Designing a minibinder against a DUF493 protein

The target was a DUF493 domain-containing protein from Campylobacterota.

Target sequence, possibly a single domain of the protein: MGCNNRSAVVQMEEEYMTLIIEYKDKEDRAVICDEIGKVEEEFGVHPEVMHKRNPNGGGSFTIEFADEIYVHSRIPGEFIEKVLNDLEIEQCDER

Starting binder sequence: NDLNAVLRDFIRSPGGASLFAKLSFSELREFMRLVRANPKGVSHKEQMDFLRAFIEKKVAEAQ

Computed backbone of the complex, before any changes:
Amino acid sequence: MGCNNRSAVVQMEEEYMTLIIEYKDKEDRAVICDEIGKVEEEFGVHPEVMHKRNPNGGGSFTIEFADEIYVHSRIPGEFIEKVLNDLEIEQCDER
Amino acid sequence: NDLNAVLRDFIRSPGGASLFAKLSFSELREFMRLVRANPKGVSHKEQMDFLRAFIEKKVAEAQ
């Protein structure tokens, strides 16, 4: 588990917020997929999730919080915090 | 998009994701609107400091 194997960005727009998680190794696909599913069950929400596979074995997961149920909720921020912490993304200083 | 860069760097900073989690979507949208209404001249670091202060204020008000 290297610090450069996973990265994440958060994007905020007027009507939605997005977490994009990028990975370099195909072994990380199942790890990230399982983490997203775990956090969805923990929070009882199912934001839209899109998965793209790159030819090099890496890829990205995009999680979009666009529903009205999120507007007055801390769930998007708490969801993002949990995912980043569990995947140890914020502990890397390779930014 | 300067705001997204600020959010990205803030969340990756020590303790940043934890502070970010204290805001609702609507509170974060309020912050976004305040930043966009600022005329200009606010540096990236100043915007990160402003976000931290904004969160601390919202947390104190929720008491």

All structures and effects on binding described here were computed, and none has been measured in an experiment.

The first candidate made the mutations Ile11Thr and Arg29Gln in the starting binder. Ile11, in helix 1, lay against target Val10, while Arg29, in helix 3, touched target Met12 and Glu14 and hydrogen-bonded to the Glu14 backbone. The pair was predicted to weaken binding, so the starting sequence remained the working design. The candidate could not be placed reliably on the target. A smaller, more polar neighbor for target Val10 and the loss of arginine's long reach were both plausible causes.

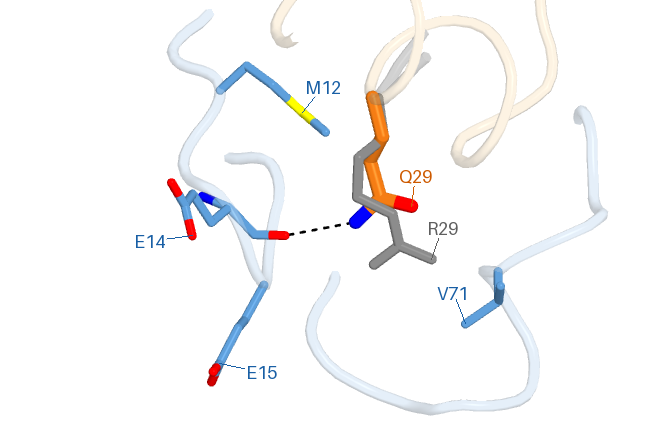
Binder mutation Arg29Gln, with the old side chain in gray, the new one in orange and target Met12, Glu14, Glu15 and Val71 in blue. The close-ups each come from a single predicted structure, whose polar contacts are dashed; the text goes by what most predictions agree on, which may be fewer bonds.

Next came Ile11Ser, Phe20Glu and Met32Leu. Binder Ile11 touched target Val10, Phe20 in helix 2 rested on target Met17 and Gly77, and Met32 in helix 3 met target Glu14. The result was a large predicted loss, and the mutations were dropped. No dependable bound structure emerged. Putting a charge where an aromatic ring had covered nonpolar surface was probably costly, though the other mutations may have contributed.

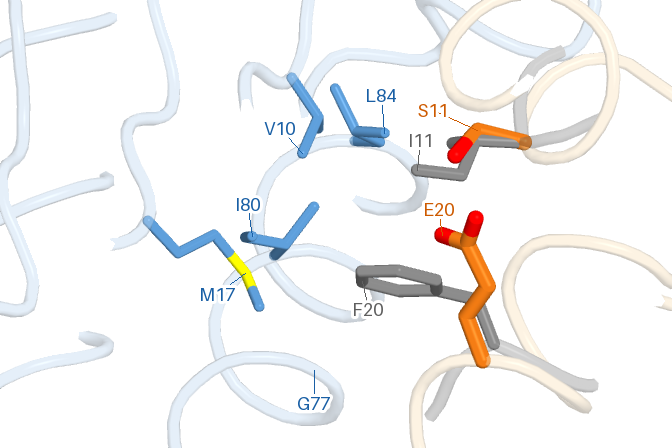
Phe20Glu and Ile11Ser, overlaid on the earlier design's pose, with target Val10, Met17, Gly77, Ile80 and Leu84.

The third candidate combined Asn4His, Phe25Leu and Leu28Met. Binder Asn4, in helix 1, touched target Gln11 and hydrogen-bonded to the backbone of target Met12. In helix 3, Phe25 sat among target Met12, Glu15, Tyr16, Tyr70 and Val71, and Leu28 also touched that methionine. The calculation strongly disfavored this set, and it was discarded. Its binding geometry was uncertain, but leucine may have filled the ring's pocket poorly, and histidine may not have reproduced the asparagine's hydrogen bond.

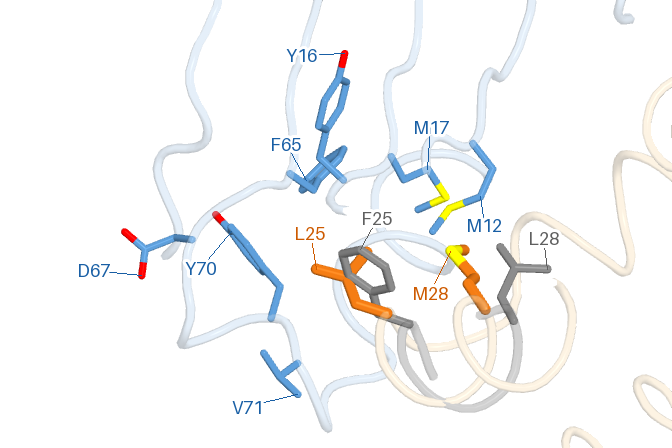
Phe25Leu and Leu28Met beside target Met12, Tyr16, Met17, Tyr70 and Val71.

Ser24Thr and Ser26Ala flanked binder Phe25. Ser24, in the loop before helix 3, touched target His72 and Ser73, while Ser26 lay against target Val71 and bonded to its backbone through both main chain and side chain. This candidate was a better predicted binder and became the working design. Thr24 kept the same neighbors, and Ala26 kept the packing and main-chain bond. The lost hydroxyl therefore seemed dispensable, and alanine's preference for helices or threonine's more restricted shape may have steadied the segment.

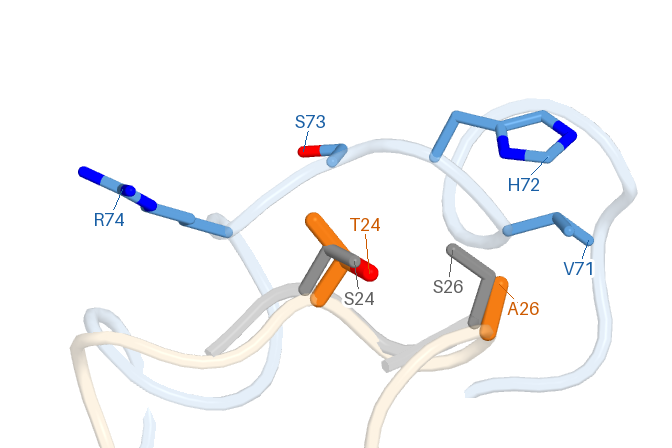
Ser24Thr and Ser26Ala along target Val71, His72, Ser73 and Arg74.

Leu28Thr and Met32Val were then made in helix 3. In the working design, Leu28 contacted target Met12 and Met17, and Met32 lay across target Met12, Glu13 and Glu14. The candidate was predicted to bind much worse and was set aside. With no trustworthy model of the complex, the cause was unclear. Introducing two shorter, beta-branched residues a turn apart might have unsettled the helix in this particular sequence, which says little about either mutation alone.

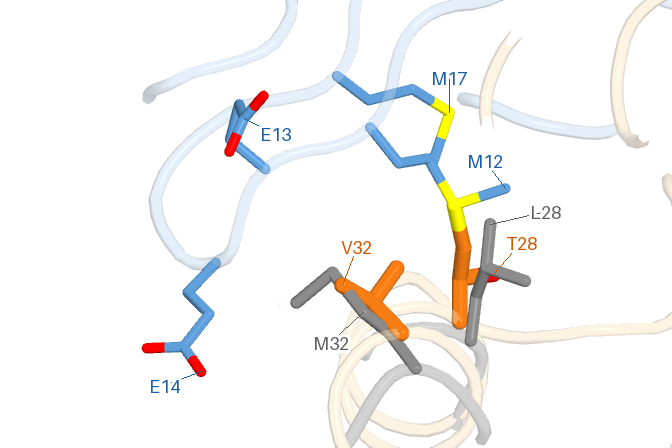
Met32Val and Leu28Thr facing target Met12, Glu13, Glu14 and Met17.

Another candidate carried Phe10Tyr, Arg12Ser and Met32Phe. In helix 1, Phe10 had no lasting target contact, whereas Arg12 touched target Gln91 and formed a salt bridge with target Glu94. Binder Met32 spanned target Met12 to Glu14. A large predicted loss left the working design unchanged. The modeling did not settle on a bound arrangement, so removal of the arginine's contacts was only one possible explanation.

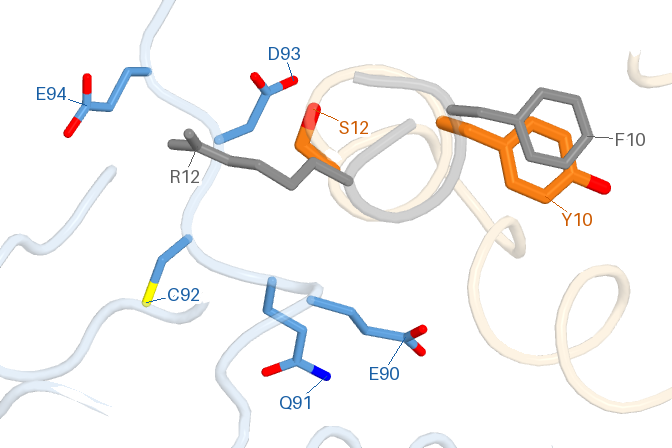
Arg12Ser and Phe10Tyr with the target stretch from Glu90 to Glu94.

Ser13Lys, Phe25Ile and Ala62Trp followed. Binder loop residue Ser13 had no regular partner, Phe25 occupied the pocket around target Met12, Tyr70 and Val71, and Ala62 in helix 4 grazed target Arg74. Predicted binding was essentially unchanged, and the mutations were not kept. Ile25 stayed in the pocket, exchanging target Glu15 and Tyr16 for Met17 and Pro76 and making a backbone bond to Val71. Trp62 leaned on target Arg74 and Lys13 brushed target Glu90, while binder Arg29 and Met32 lost their packing against target Glu14. Gains and losses may have canceled.

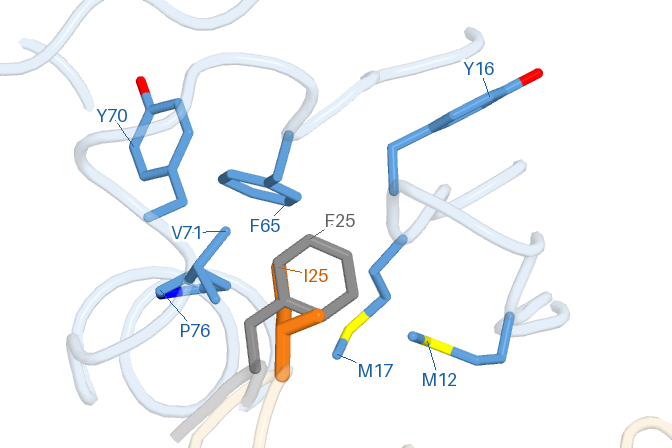
Phe25Ile among target Met12, Tyr16, Met17, Tyr70, Val71 and Pro76.

The eighth candidate paired Ala21Glu with Phe25Tyr. Ala21, in helix 2, sat against target Glu78 and Glu81, and Phe25 lay in its pocket by target Met12 and Tyr70. This was a far poorer predicted binder and went no further. The new contacts could not be established. A glutamate would probably be repelled by the acidic neighbors of position 21, and the pocket may have had no room or partner for a tyrosine hydroxyl.

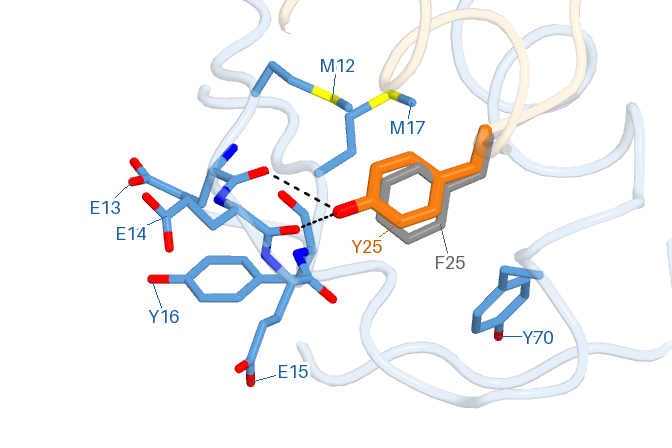
Phe25Tyr with target Met12 through Met17 and Tyr70.

Arg8Ala, Leu28Thr and Lys57Arg were tried together. Arg8 in helix 1 touched target Val9, Leu28 touched target Met12 and Met17, and Lys57 in helix 4 made no sustained target contact. The calculation favored this candidate, which became the working design. Ala8 and Thr28 retained those partners, and Arg57 stayed off the interface. Binder Phe25 exchanged target Glu15 for Met17, and Met32 drew away from target Glu13 and Glu14. Threonine was evidently acceptable at position 28 in this setting, but the contacts did not reveal which mutation helped.

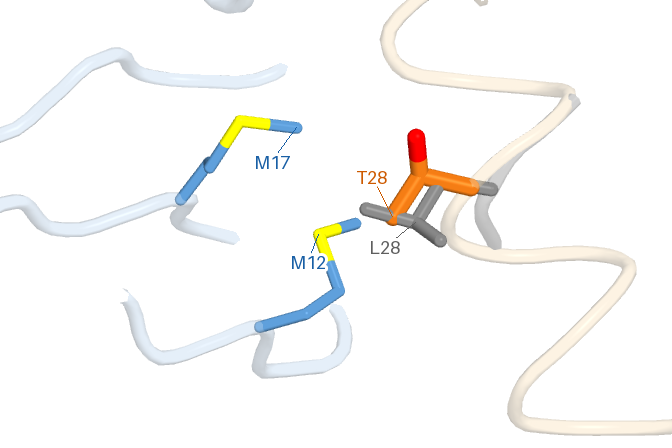
Leu28Thr next to target Met12 and Met17.

The next candidate introduced Asn4Ala, Arg12Ser and Ser18Ala. All three old residues made hydrogen bonds in the working design: Asn4 to target Glu13 and the Met12 backbone, Arg12 to the backbone of target Ala8, and Ser18, in helix 2, to target Glu81. The mutations were predicted to weaken binding and were rejected. Ala4 and Ala18 only skimmed target Val10 and Glu81, respectively, and Ser12 rested on target Gln91. The missing hydrogen bonds were the likely cost.

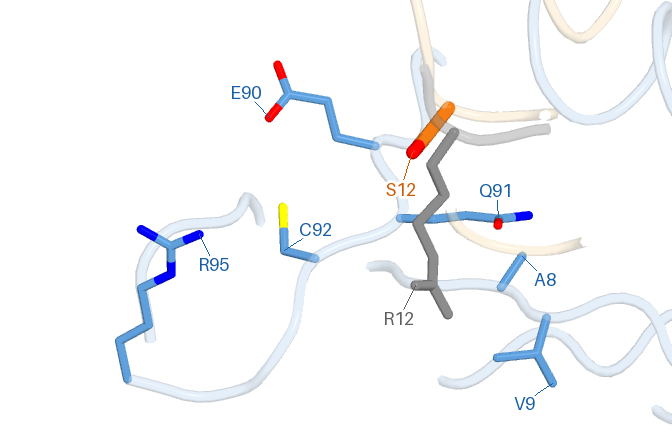
Arg12Ser near target Ala8, Val9, Glu90 and Gln91.

In the eleventh candidate the mutations were Thr24Ile and Met32Phe. Binder Thr24 lay against target His72 and Ser73, and Met32 now touched only target Met12. The outcome was a predicted loss, so neither was retained. Ile24 additionally reached target Arg74 and Phe32 still met Met12, but binder Arg29 lost its packing and hydrogen bond with target Glu14. The added bulk may have displaced an interaction worth more than the new one.

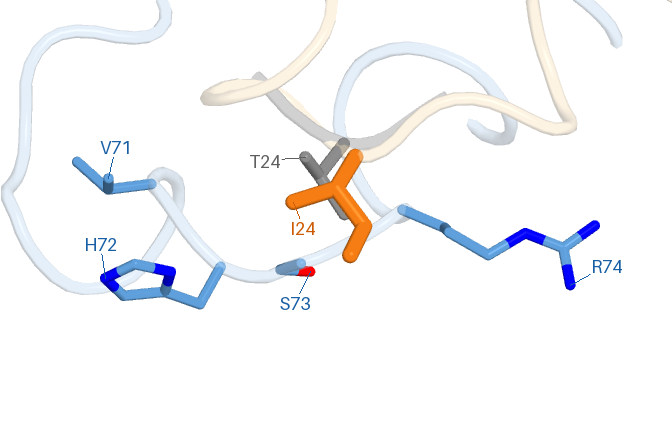
Thr24Ile alongside target Val71, His72, Ser73 and Arg74.

Arg12Ser and Ser18Ala were then combined with the reversion Thr28Leu. Binder Arg12 and Ser18 hydrogen-bonded to target Ala8 and Glu81, respectively, and Thr28 contacted target Met12 and Met17. Predicted to bind worse, this candidate did not replace the working design. Both hydrogen bonds vanished, and neither Leu28 nor binder Phe25 reached target Met17. The recurrence of Arg12Ser with Ser18Ala cast suspicion on that pair, without separating their effects.

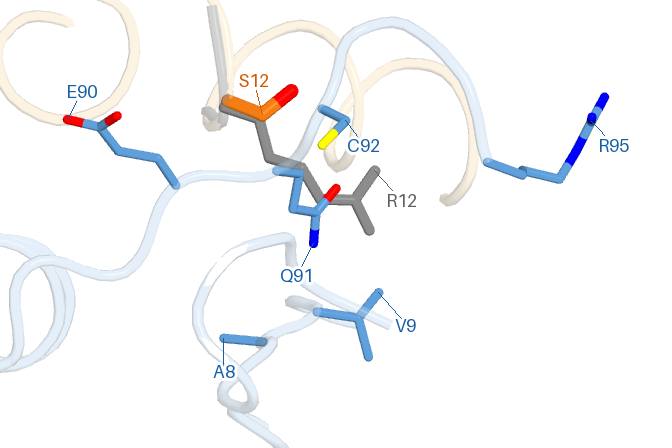
Arg12Ser with target Ala8, Val9, Gln91, Cys92 and Arg95.

Phe25Leu, Arg29Gly and Arg33Asn all fell in helix 3. Phe25 filled its pocket and shared a backbone bond with target Ser73. Arg29 touched target Met12 and Glu14 and formed a salt bridge with target Asp67, while Arg33 formed one with Glu14. The candidate was disfavored by the calculation and dropped. Leu25 touched target Met12, Phe65, Tyr70 and Val71 but lost Tyr16, Met17 and the Ser73 bond. Gly29 scarcely reached the target, and Asn33 had no stable partner. Looser pocket filling, lost charge pairing and glycine's flexibility could each have contributed.

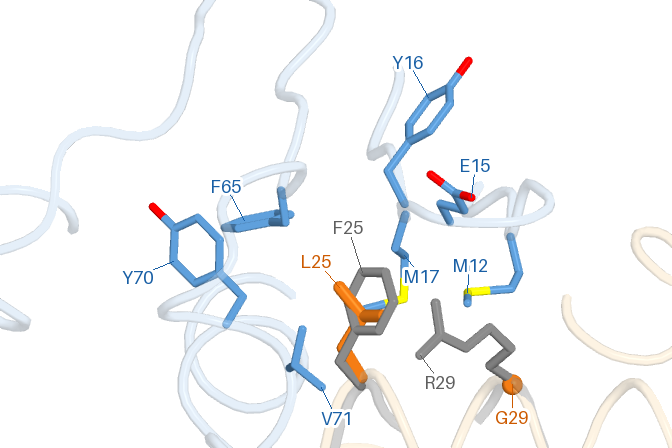
Phe25Leu and Arg29Gly with target Met12, Tyr16, Met17, Phe65, Tyr70 and Val71.

Leu3Val, in binder helix 1, and Gly41Pro, in a loop, replaced residues with no persistent target contact. They gave a predicted gain and entered the working design. Neither new residue engaged the target, but binder Phe25 now reached target Pro76 and Met32 regained target Glu13 and Glu14, while binder Leu7 left target Val10. Direct contacts at the mutated sites did not explain the result, though proline may have stiffened the loop.

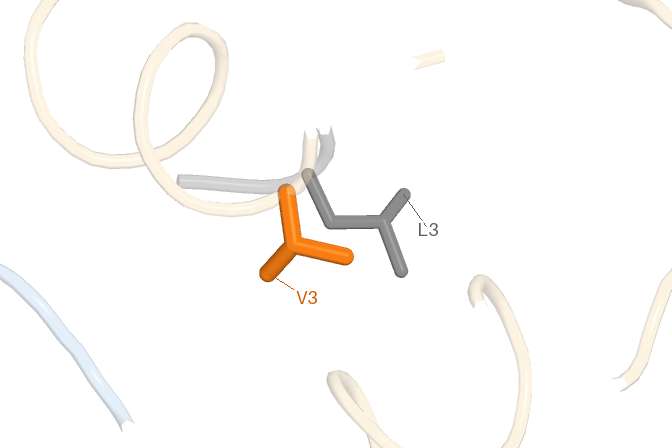
Leu3Val, with no target residue near enough to be drawn.

The following candidate carried Asn1Ser, Met32Val and Phe50Met. Binder Met32 lay over target Met12, Glu13 and Glu14, whereas Asn1 at the chain's start and Phe50 in helix 4 had no consistent target partners. The set was predicted to strengthen binding and was carried forward. Val32 touched only target Met12, Ser1 and Met50 remained off the interface, and binder Ile11 gained target Leu84. Thr28 and Val32, strongly disfavored together earlier, now coexisted, suggesting that their effect depended on the rest of the binder. A small repacking was possible, but no single mutation could be credited.

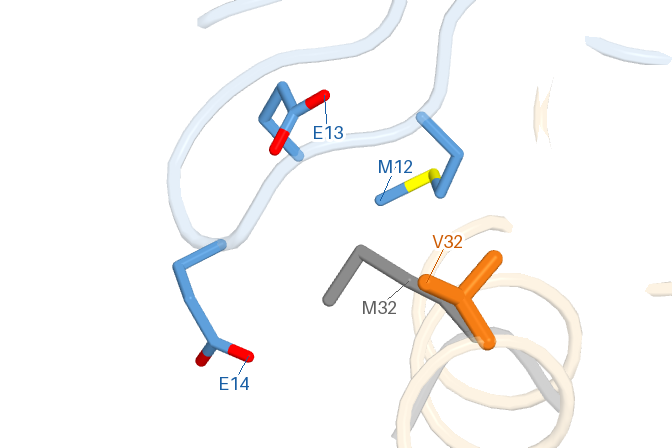
Met32Val opposite target Met12, Glu13 and Glu14.

Asn4Thr, Arg12Ser and Lys22Thr were made on that design. Binder Asn4 touched target Gln11 and hydrogen-bonded to target Met12 and Glu13, Arg12 bonded to the backbones of target Ala8 and Gln91, and Lys22 in helix 2 bonded through its own backbone to target Arg74. The candidate was predicted to bind far worse and was not adopted. Thr22 preserved its bond, but Thr4 and Ser12 made only glancing contacts. The lost hydrogen bonds of helix 1 were the most likely cause.

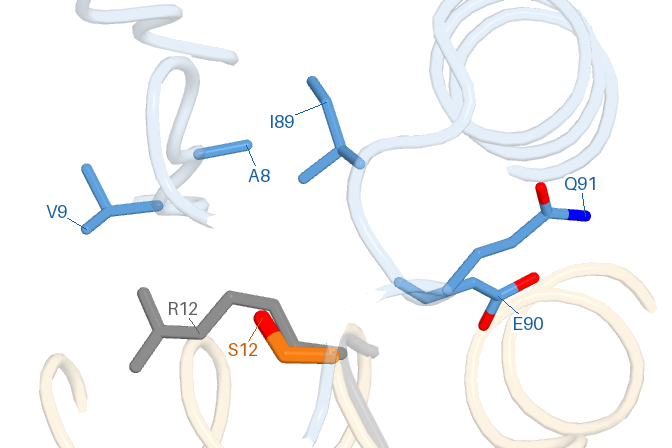
Arg12Ser beside target Ala8, Val9, Ile89, Glu90 and Gln91.

The best design overall was the fifteenth candidate, a far better predicted binder than the start, with a confidently modeled interface. It had accumulated Asn1Ser, Leu3Val, Arg8Ala, Ser24Thr, Ser26Ala, Leu28Thr, Met32Val, Gly41Pro, Phe50Met and Lys57Arg.

Final binder sequence: SDVNAVLADFIRSPGGASLFAKLTFAETREFVRLVRANPKPVSHKEQMDMLRAFIERKVAEAQ

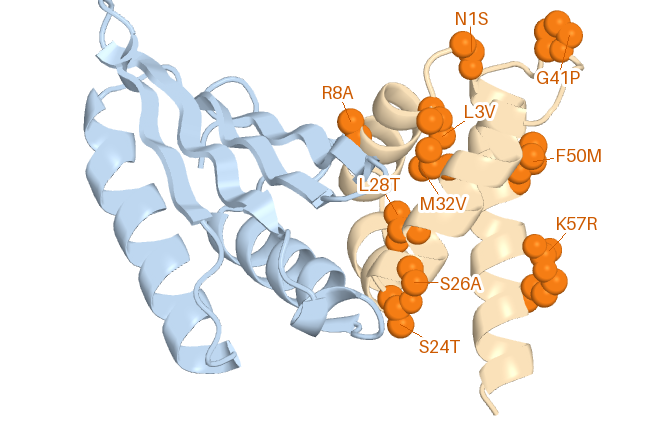
The whole final complex, with the target in pale blue, the binder in pale orange and side chains that differ from the start as orange spheres.

Against this target, the predictions favored a hydrophobic center. Binder Phe25 filled the pocket of target Met12, Tyr16, Met17, Tyr70, Val71 and Pro76, Phe20 covered target Met17 and Gly77, and Ile11 met target Val10 and Leu84. Compact residues suited the edges: Ala21 against target Glu78 and Glu81, Thr24 and Ala26 along target Val71 to Ser73, and Thr28 and Val32 by target Met12, although that last pair depended on the surrounding sequence. The favored designs also kept their polar anchors, with Asn4 bonding to target Met12 and Glu13, Arg12 to target Ala8 and Gln91, and Arg29, Arg33 and Arg36 facing the acidic patch at target Glu13 and Glu14.

The calculations disfavored candidates that replaced binder Asn4, Arg12, Arg29 or Arg33, put polar residues at position 11 or glutamate at 20 or 21, or placed isoleucine at 24 or phenylalanine at 32. At position 25, isoleucine was tolerated in one combination, while leucine and tyrosine appeared only in poorer predicted binders. Because every candidate carried more than one mutation, each of these preferences was an inference from combinations.